Designing a nanobody against AriR

How can a protein grip a surface where greasy and charged side chains lie side by side? The site on AriR, a two-component-system connector protein from Enterobacter, is a helical face with adjoining loops, mixing leucine, isoleucine and valine with glutamate, aspartate, lysine and arginine. A binder has to cover the hydrocarbon without stranding charges away from water or a partner. All structures and outcomes here are computed, and none is measured in an assay.

Target sequence: MSKAMTQQTYNFEALHDKGLAEHFLNAGRHLNGEAEVLGSAIRCILLTGDNLSNKEIILQLIHALEITEEPEACDVIRNTLEIVVGFTRDDI

Starting nanobody: EVQLVESGGGLVQAGGSLRLSCAASGSDVDFVWERWYRQAPGKQRELVASIVGESKLYYVDSVKGRFTISRDNAENTLYLQMNSLKPEDTAVYYCWDLDVGGDVNAYWGQGTQVTVSS

Numbering runs sequentially along each chain, without an antibody scheme. At the outset, the binder's CDR1 loop meets target I62, L81, E82 and V85. CDR2 lies against target I62, L65, E66, T68 and R78, and CDR3 against target K55, I58, V85 and T88. Each mutant is made from and compared with the parent, the best design so far. Changes are always in the binder, and target residues are marked as such.

1. What happens with V to L at position 52 and Y to H at position 58, both in CDR2? Prediction: the modelled interface holds about level, and the parent stays. L52 keeps valine's contacts with target I62 and L65 and also reaches L81, while H58 only grazes target R78, which tyrosine lies against. Binder W33 picks up target R78, and binder K56 gains a hydrogen bond to the backbone of target L65. Gains and losses may cancel.

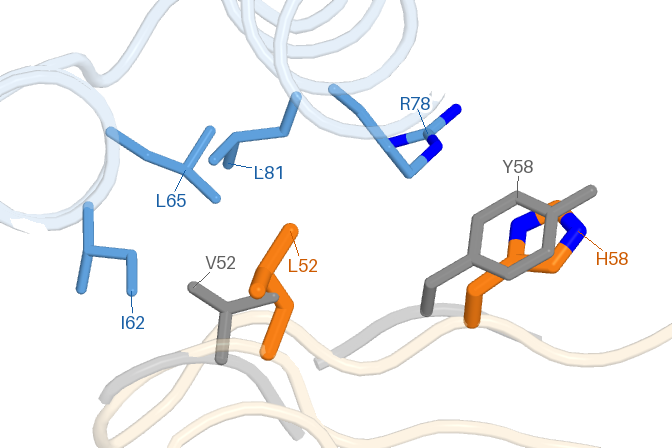
V to L at position 52 and Y to H at position 58 beside target I62, L65, R78 and L81, with old side chains gray, new ones orange and target residues blue. Dashes in these pictures mark polar contacts in a single prediction; the text counts only contacts that most of the models share.

2. What about R to W at position 35 in CDR1, with G to P at position 102 in CDR3? Prediction: the modelled interface deteriorates sharply, and the mutant has no reliable placement. In the parent, R35 forms a salt bridge with target E82, and the backbone of G102 hydrogen-bonds to target K55. Tryptophan cannot supply the charge and proline restricts the backbone, so either could be responsible.

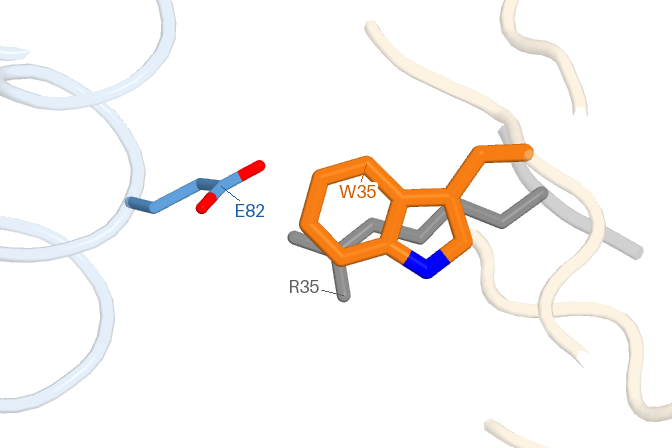
R to W at position 35, with target E82.

3. How does the binder fare with K to L at position 56 in CDR2 and V to F at position 100 in CDR3? Prediction: a large deterioration leaves the modelled complex undefined. The parent's K56 rests on target L65 and hydrogen-bonds to the backbone of T68, a pairing of roles that leucine's side chain cannot offer. V100 bonds to target K55 through its backbone, which a bulky ring might displace.

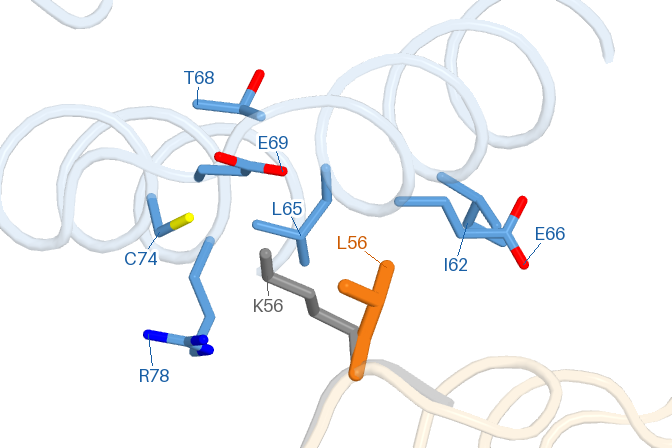
K to L at position 56, laid onto the parent's pose, with target L65, E66 and T68.

4. What follows from W to F at position 33 in CDR1 and K to S at position 56? Prediction: the modelled interface deteriorates greatly, with no dependable docking. W33 spreads across target L81, E82 and V85 in the parent, and phenylalanine offers a smaller ring. Serine is probably too short to repeat lysine's reach to target L65 and T68.

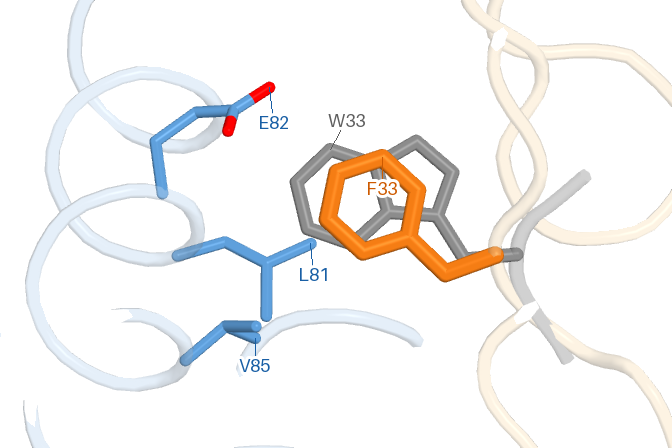
W to F at position 33, with target L81, E82 and V85.

5. What is the effect of G to Q at position 53 in CDR2 and G to N at position 102? Prediction: the modelled interface deteriorates. Q53 settles against target I62 and E66, which glycine only brushes, and binder W96 and V100 add packing on target V85 and on target K55 and L59, respectively. However, positions 100 and 102 lose their backbone hydrogen bonds to target K55, and position 54 loses its bond to target E66. The extra packing seems not to repay these losses.

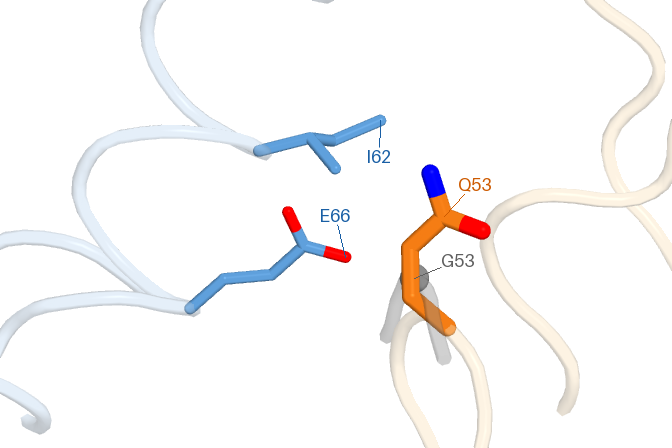
G to Q at position 53, with target I62 and E66.

6. How do R to L at position 35 and A to D at position 106 in CDR3 work together? Prediction: the modelled interface deteriorates severely, and the binder's position becomes uncertain. Leucine cannot form the salt bridge to target E82. A106 sits at the fringe of target R89 and D91, where aspartate could meet attraction or repulsion. Losing R35 is a plausible cause, though it is not tested alone.

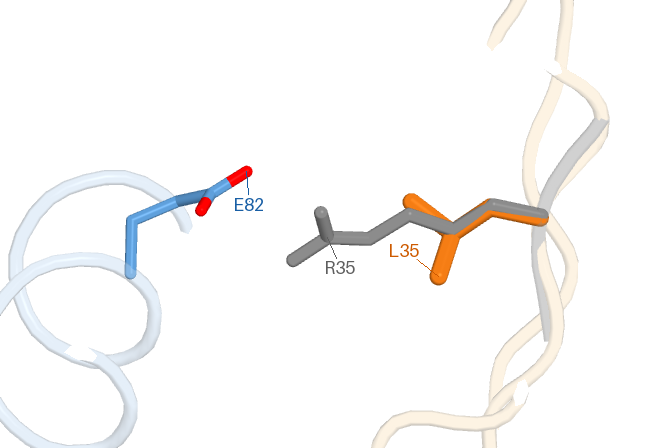
R to L at position 35, laid onto the parent's pose, with target E82.

7. What comes of V to L at position 32 in CDR1 and G to E at position 53? Prediction: no trustworthy arrangement emerges, and the modelled interface deteriorates heavily. V32 lies against target I62 in the parent, with G53 just grazing target I62 and E66. Both replacements may crowd this spot, and glutamate would bring a negative charge close to target E66.

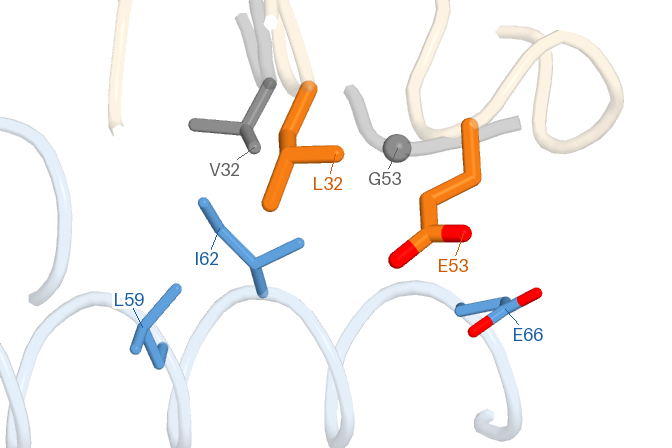
V to L at position 32 and G to E at position 53, with target L59, I62 and E66.

8. What happens with V to T at position 52 and Y to H at position 58? Prediction: the modelled interface improves, and this mutant becomes the parent. T52 still touches target I62 and L65, H58 lies against target R78, and binder N105 and Y107 in CDR3 now meet target I92. Mutant 1 differs only in having leucine at 52, so threonine is the better of the two alongside H58. Its valine-like shape and added hydroxyl may suit the polar edge of this greasy patch.

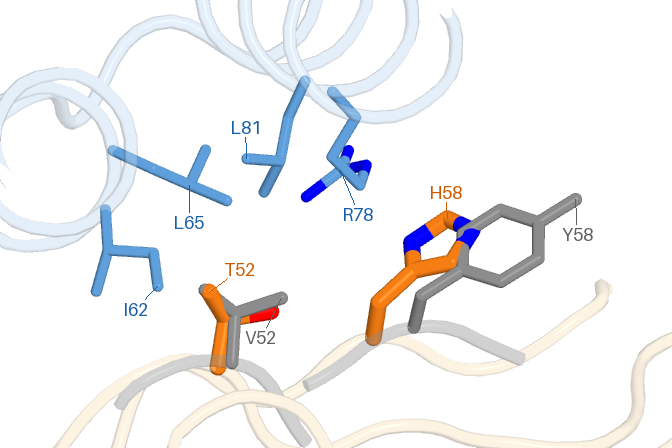
V to T at position 52 and Y to H at position 58, with target I62, L65, R78 and L81.

9. What about E to R at position 54 in CDR2, with H to Y at position 58? Prediction: the modelled interface deteriorates. Tyrosine keeps the contact with target R78, but R54 has no lasting contact, and the backbone hydrogen bond to target E66 is gone. Binder N105 and Y107 also leave target I92. A positive charge near a glutamate evidently does not guarantee a pairing.

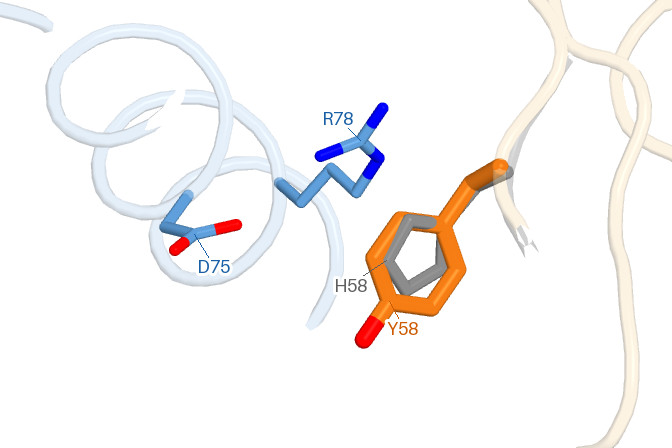
H to Y at position 58, with target D75 and R78.

10. How does CDR3 respond to A to F at position 106 and Y to F at position 107? Prediction: the result is a deterioration of the modelled interface. Position 106 trades a glancing touch on target I92 for one on target D90, while F107 and binder N105 both lose their hold on target I92. The more hydrophobic side chains apparently find little to bury against this acidic loop.

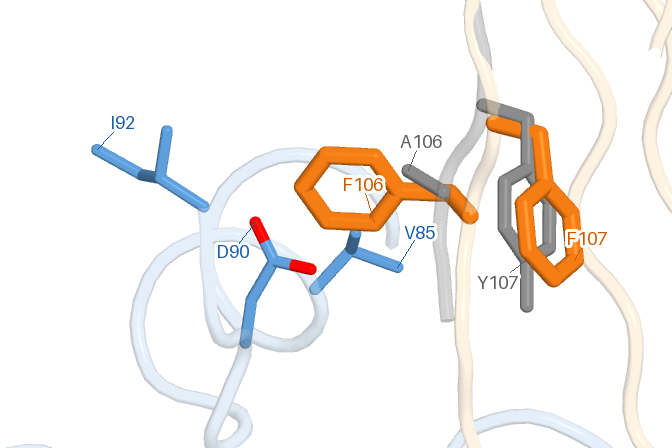
A to F at position 106 and Y to F at position 107, with target V85, D90 and I92.

11. What follows from V to D at position 100 and V to N at position 104, both in CDR3? Prediction: the modelled interface deteriorates drastically, without a credible binding position. The parent's V104 nestles against target K55, I58 and T88, and a polar amide is probably a poor fit there. Aspartate might be expected to attract target K55, but the existing bond from position 100 uses the backbone and needs no charge.

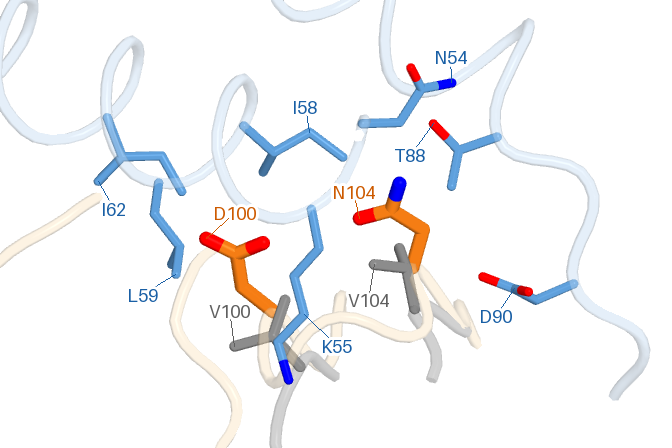
V to D at position 100 and V to N at position 104, laid onto the parent's pose, with target K55, I58, L59 and T88.

12. What is the effect of N to S at position 105 and A to N at position 106? Prediction: the modelled interface deteriorates by a wide margin. Position 105 gives up its packing on target I92 and only skims R89. N106 brushes target V85 and D90, where alanine brushes I92. These modest shifts do not explain so large a decline.

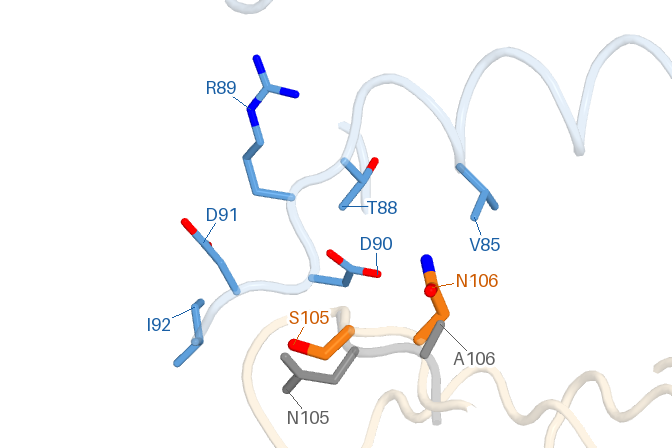
N to S at position 105 and A to N at position 106, with target V85, R89, D90 and I92.

13. What comes of L to T at position 98 in CDR3 and V to I at position 104? Prediction: the modelled interface deteriorates steeply, and no convincing complex forms. L98 covers target V85 in the parent, and threonine is shorter and more polar. Isoleucine adds just one carbon, but the space among target K55, I58 and T88 may be tight. Their effects cannot be separated.

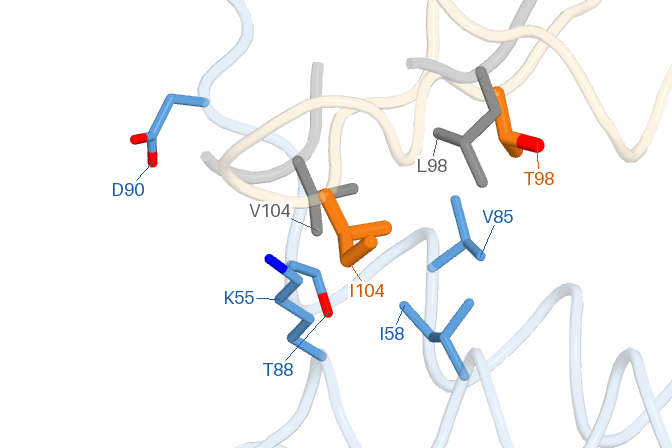
L to T at position 98 and V to I at position 104, with target K55, I58, V85 and T88.

14. How does the binder fare with W to P at position 33 and H to W at position 58? Prediction: a major deterioration of the modelled interface leaves the docking unresolved. Proline removes the broad ring that covers target L81 and E82 and may distort CDR1. Tryptophan at 58 could be too large for histidine's place beside target R78.

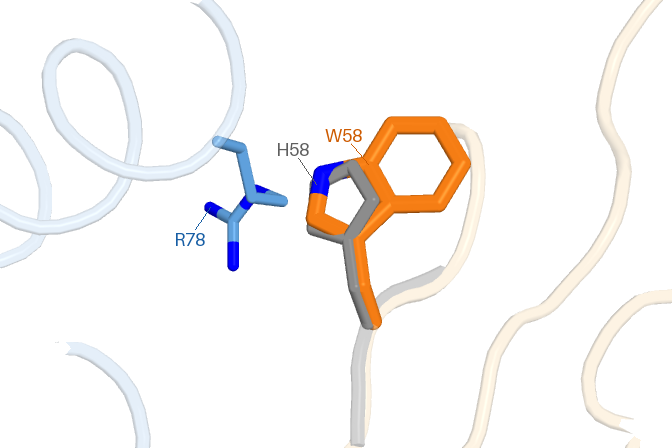
H to W at position 58, laid onto the parent's pose, with target R78.

15. What happens with T to I at position 52 and H to Y at position 58? Prediction: the modelled interface deteriorates. I52 keeps target I62 and L65 and extends to R78 and L81, but Y58 no longer holds target R78. As in mutant 1, a larger residue at 52 coincides with weaker contact at 58, suggesting that the two compete for room.

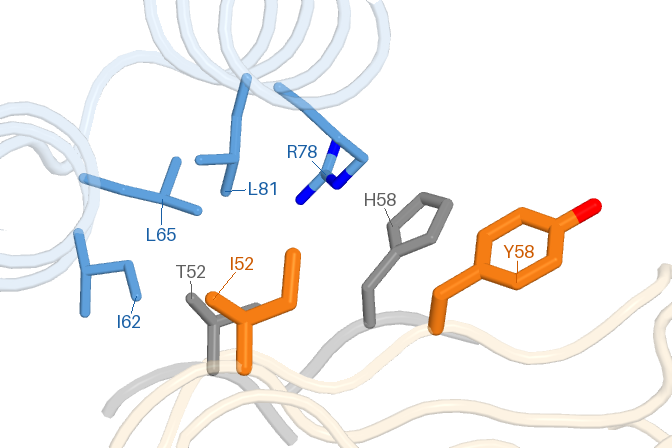
T to I at position 52 and H to Y at position 58, with target I62, L65, R78 and L81.

16. What about K to H at position 56 and H to S at position 58? Prediction: the modelled interface deteriorates greatly. H56 stays on target L65 and hydrogen-bonds to R78, but lacks lysine's contact with target E66 and its bond to the T68 backbone. S58 loses target R78, binder T52 leaves target I62, and binder N105 and Y107 leave target I92. The shorter side chains seem to anchor CDR2 less well.

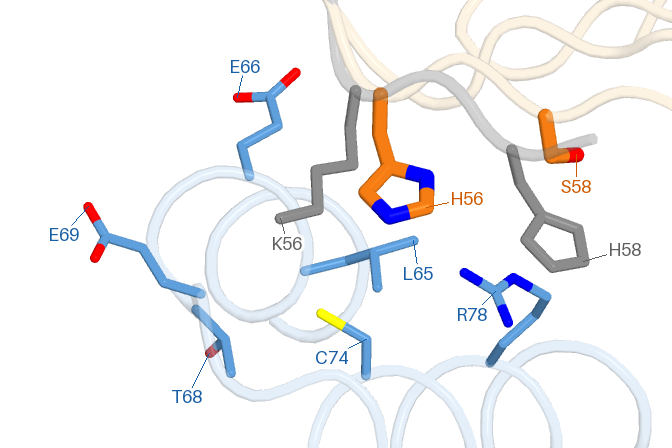
K to H at position 56 and H to S at position 58, with target L65, E66, T68 and R78.

17. What follows from E to K at position 54 and S to G at position 55, both in CDR2? Prediction: the modelled interface improves, making this mutant the parent. K54 keeps the backbone hydrogen bond to target E66 and now also lies against it, while G55 gives up serine's faint touch there. Binder T52 gains packing and a hydrogen bond with target E66. Binder W33 gains target I62 and loses V85, and binder N105 loses target I92. Removing a negative charge near target E66 may help, but arginine at 54 in mutant 9 brings no such gain, so lysine's shape or glycine's flexibility may also matter.

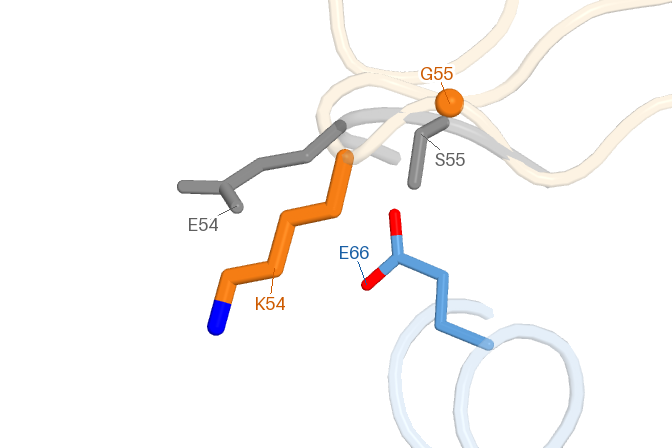
E to K at position 54 and S to G at position 55, with target E66.

18. What is the effect of N to S at position 105 and Y to G at position 107? Prediction: the modelled interface deteriorates, and the parent stays. N105 now hydrogen-bonds to the backbone of target D91, and the shorter serine loses that link. Neither residue at 107 keeps a regular contact, although glycine might loosen CDR3.

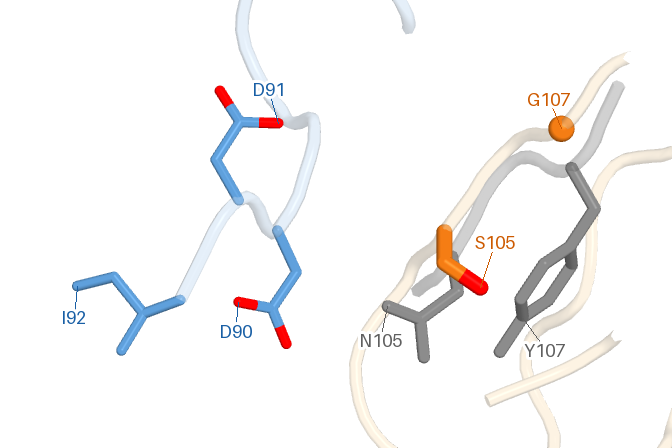
N to S at position 105 and Y to G at position 107, with target D90, D91 and I92.

The best design is mutant 17, whose modelled interface is confidently placed and greatly improved over the start. It carries V to T at position 52, E to K at position 54, S to G at position 55 and Y to H at position 58, all in CDR2.

Final nanobody: EVQLVESGGGLVQAGGSLRLSCAASGSDVDFVWERWYRQAPGKQRELVASITGKGKLHYVDSVKGRFTISRDNAENTLYLQMNSLKPEDTAVYYCWDLDVGGDVNAYWGQGTQVTVSS

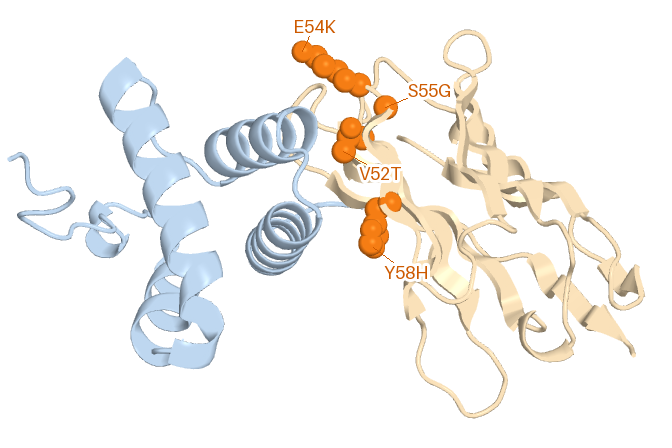
The whole final complex, with the target pale blue, the binder pale orange and side chains that differ from the start as orange spheres.

What does this target want from a binder? The predictions favor hydrophobic cover from binder V32 and W33 on target I62, W33 on target L81, W96 and L98 on target V85, and a compact V104 against target K55, I58 and T88. They favor a positive R35 opposite target E82, a long K56 reaching the backbone of target L65 and T68, and H58 packing and hydrogen-bonding with target R78. Target E66 is met by a small polar T52 and the backbones of binder G53 and K54, followed by a flexible G55. In CDR3, the backbones of V100 and G102 hold target K55, while N105 and the A106 backbone hold target D91 and D90, respectively.

Because the changes come in pairs, the warnings apply to combinations. The predictions disfavor mutants that replace R35, W33, K56 or V104, put side chains on the glycines at 53 and 102, or shorten N105. Extra bulk at 52, 53 or 106 brings no predicted gain, and new packing appears to be a poor trade for an existing backbone hydrogen bond.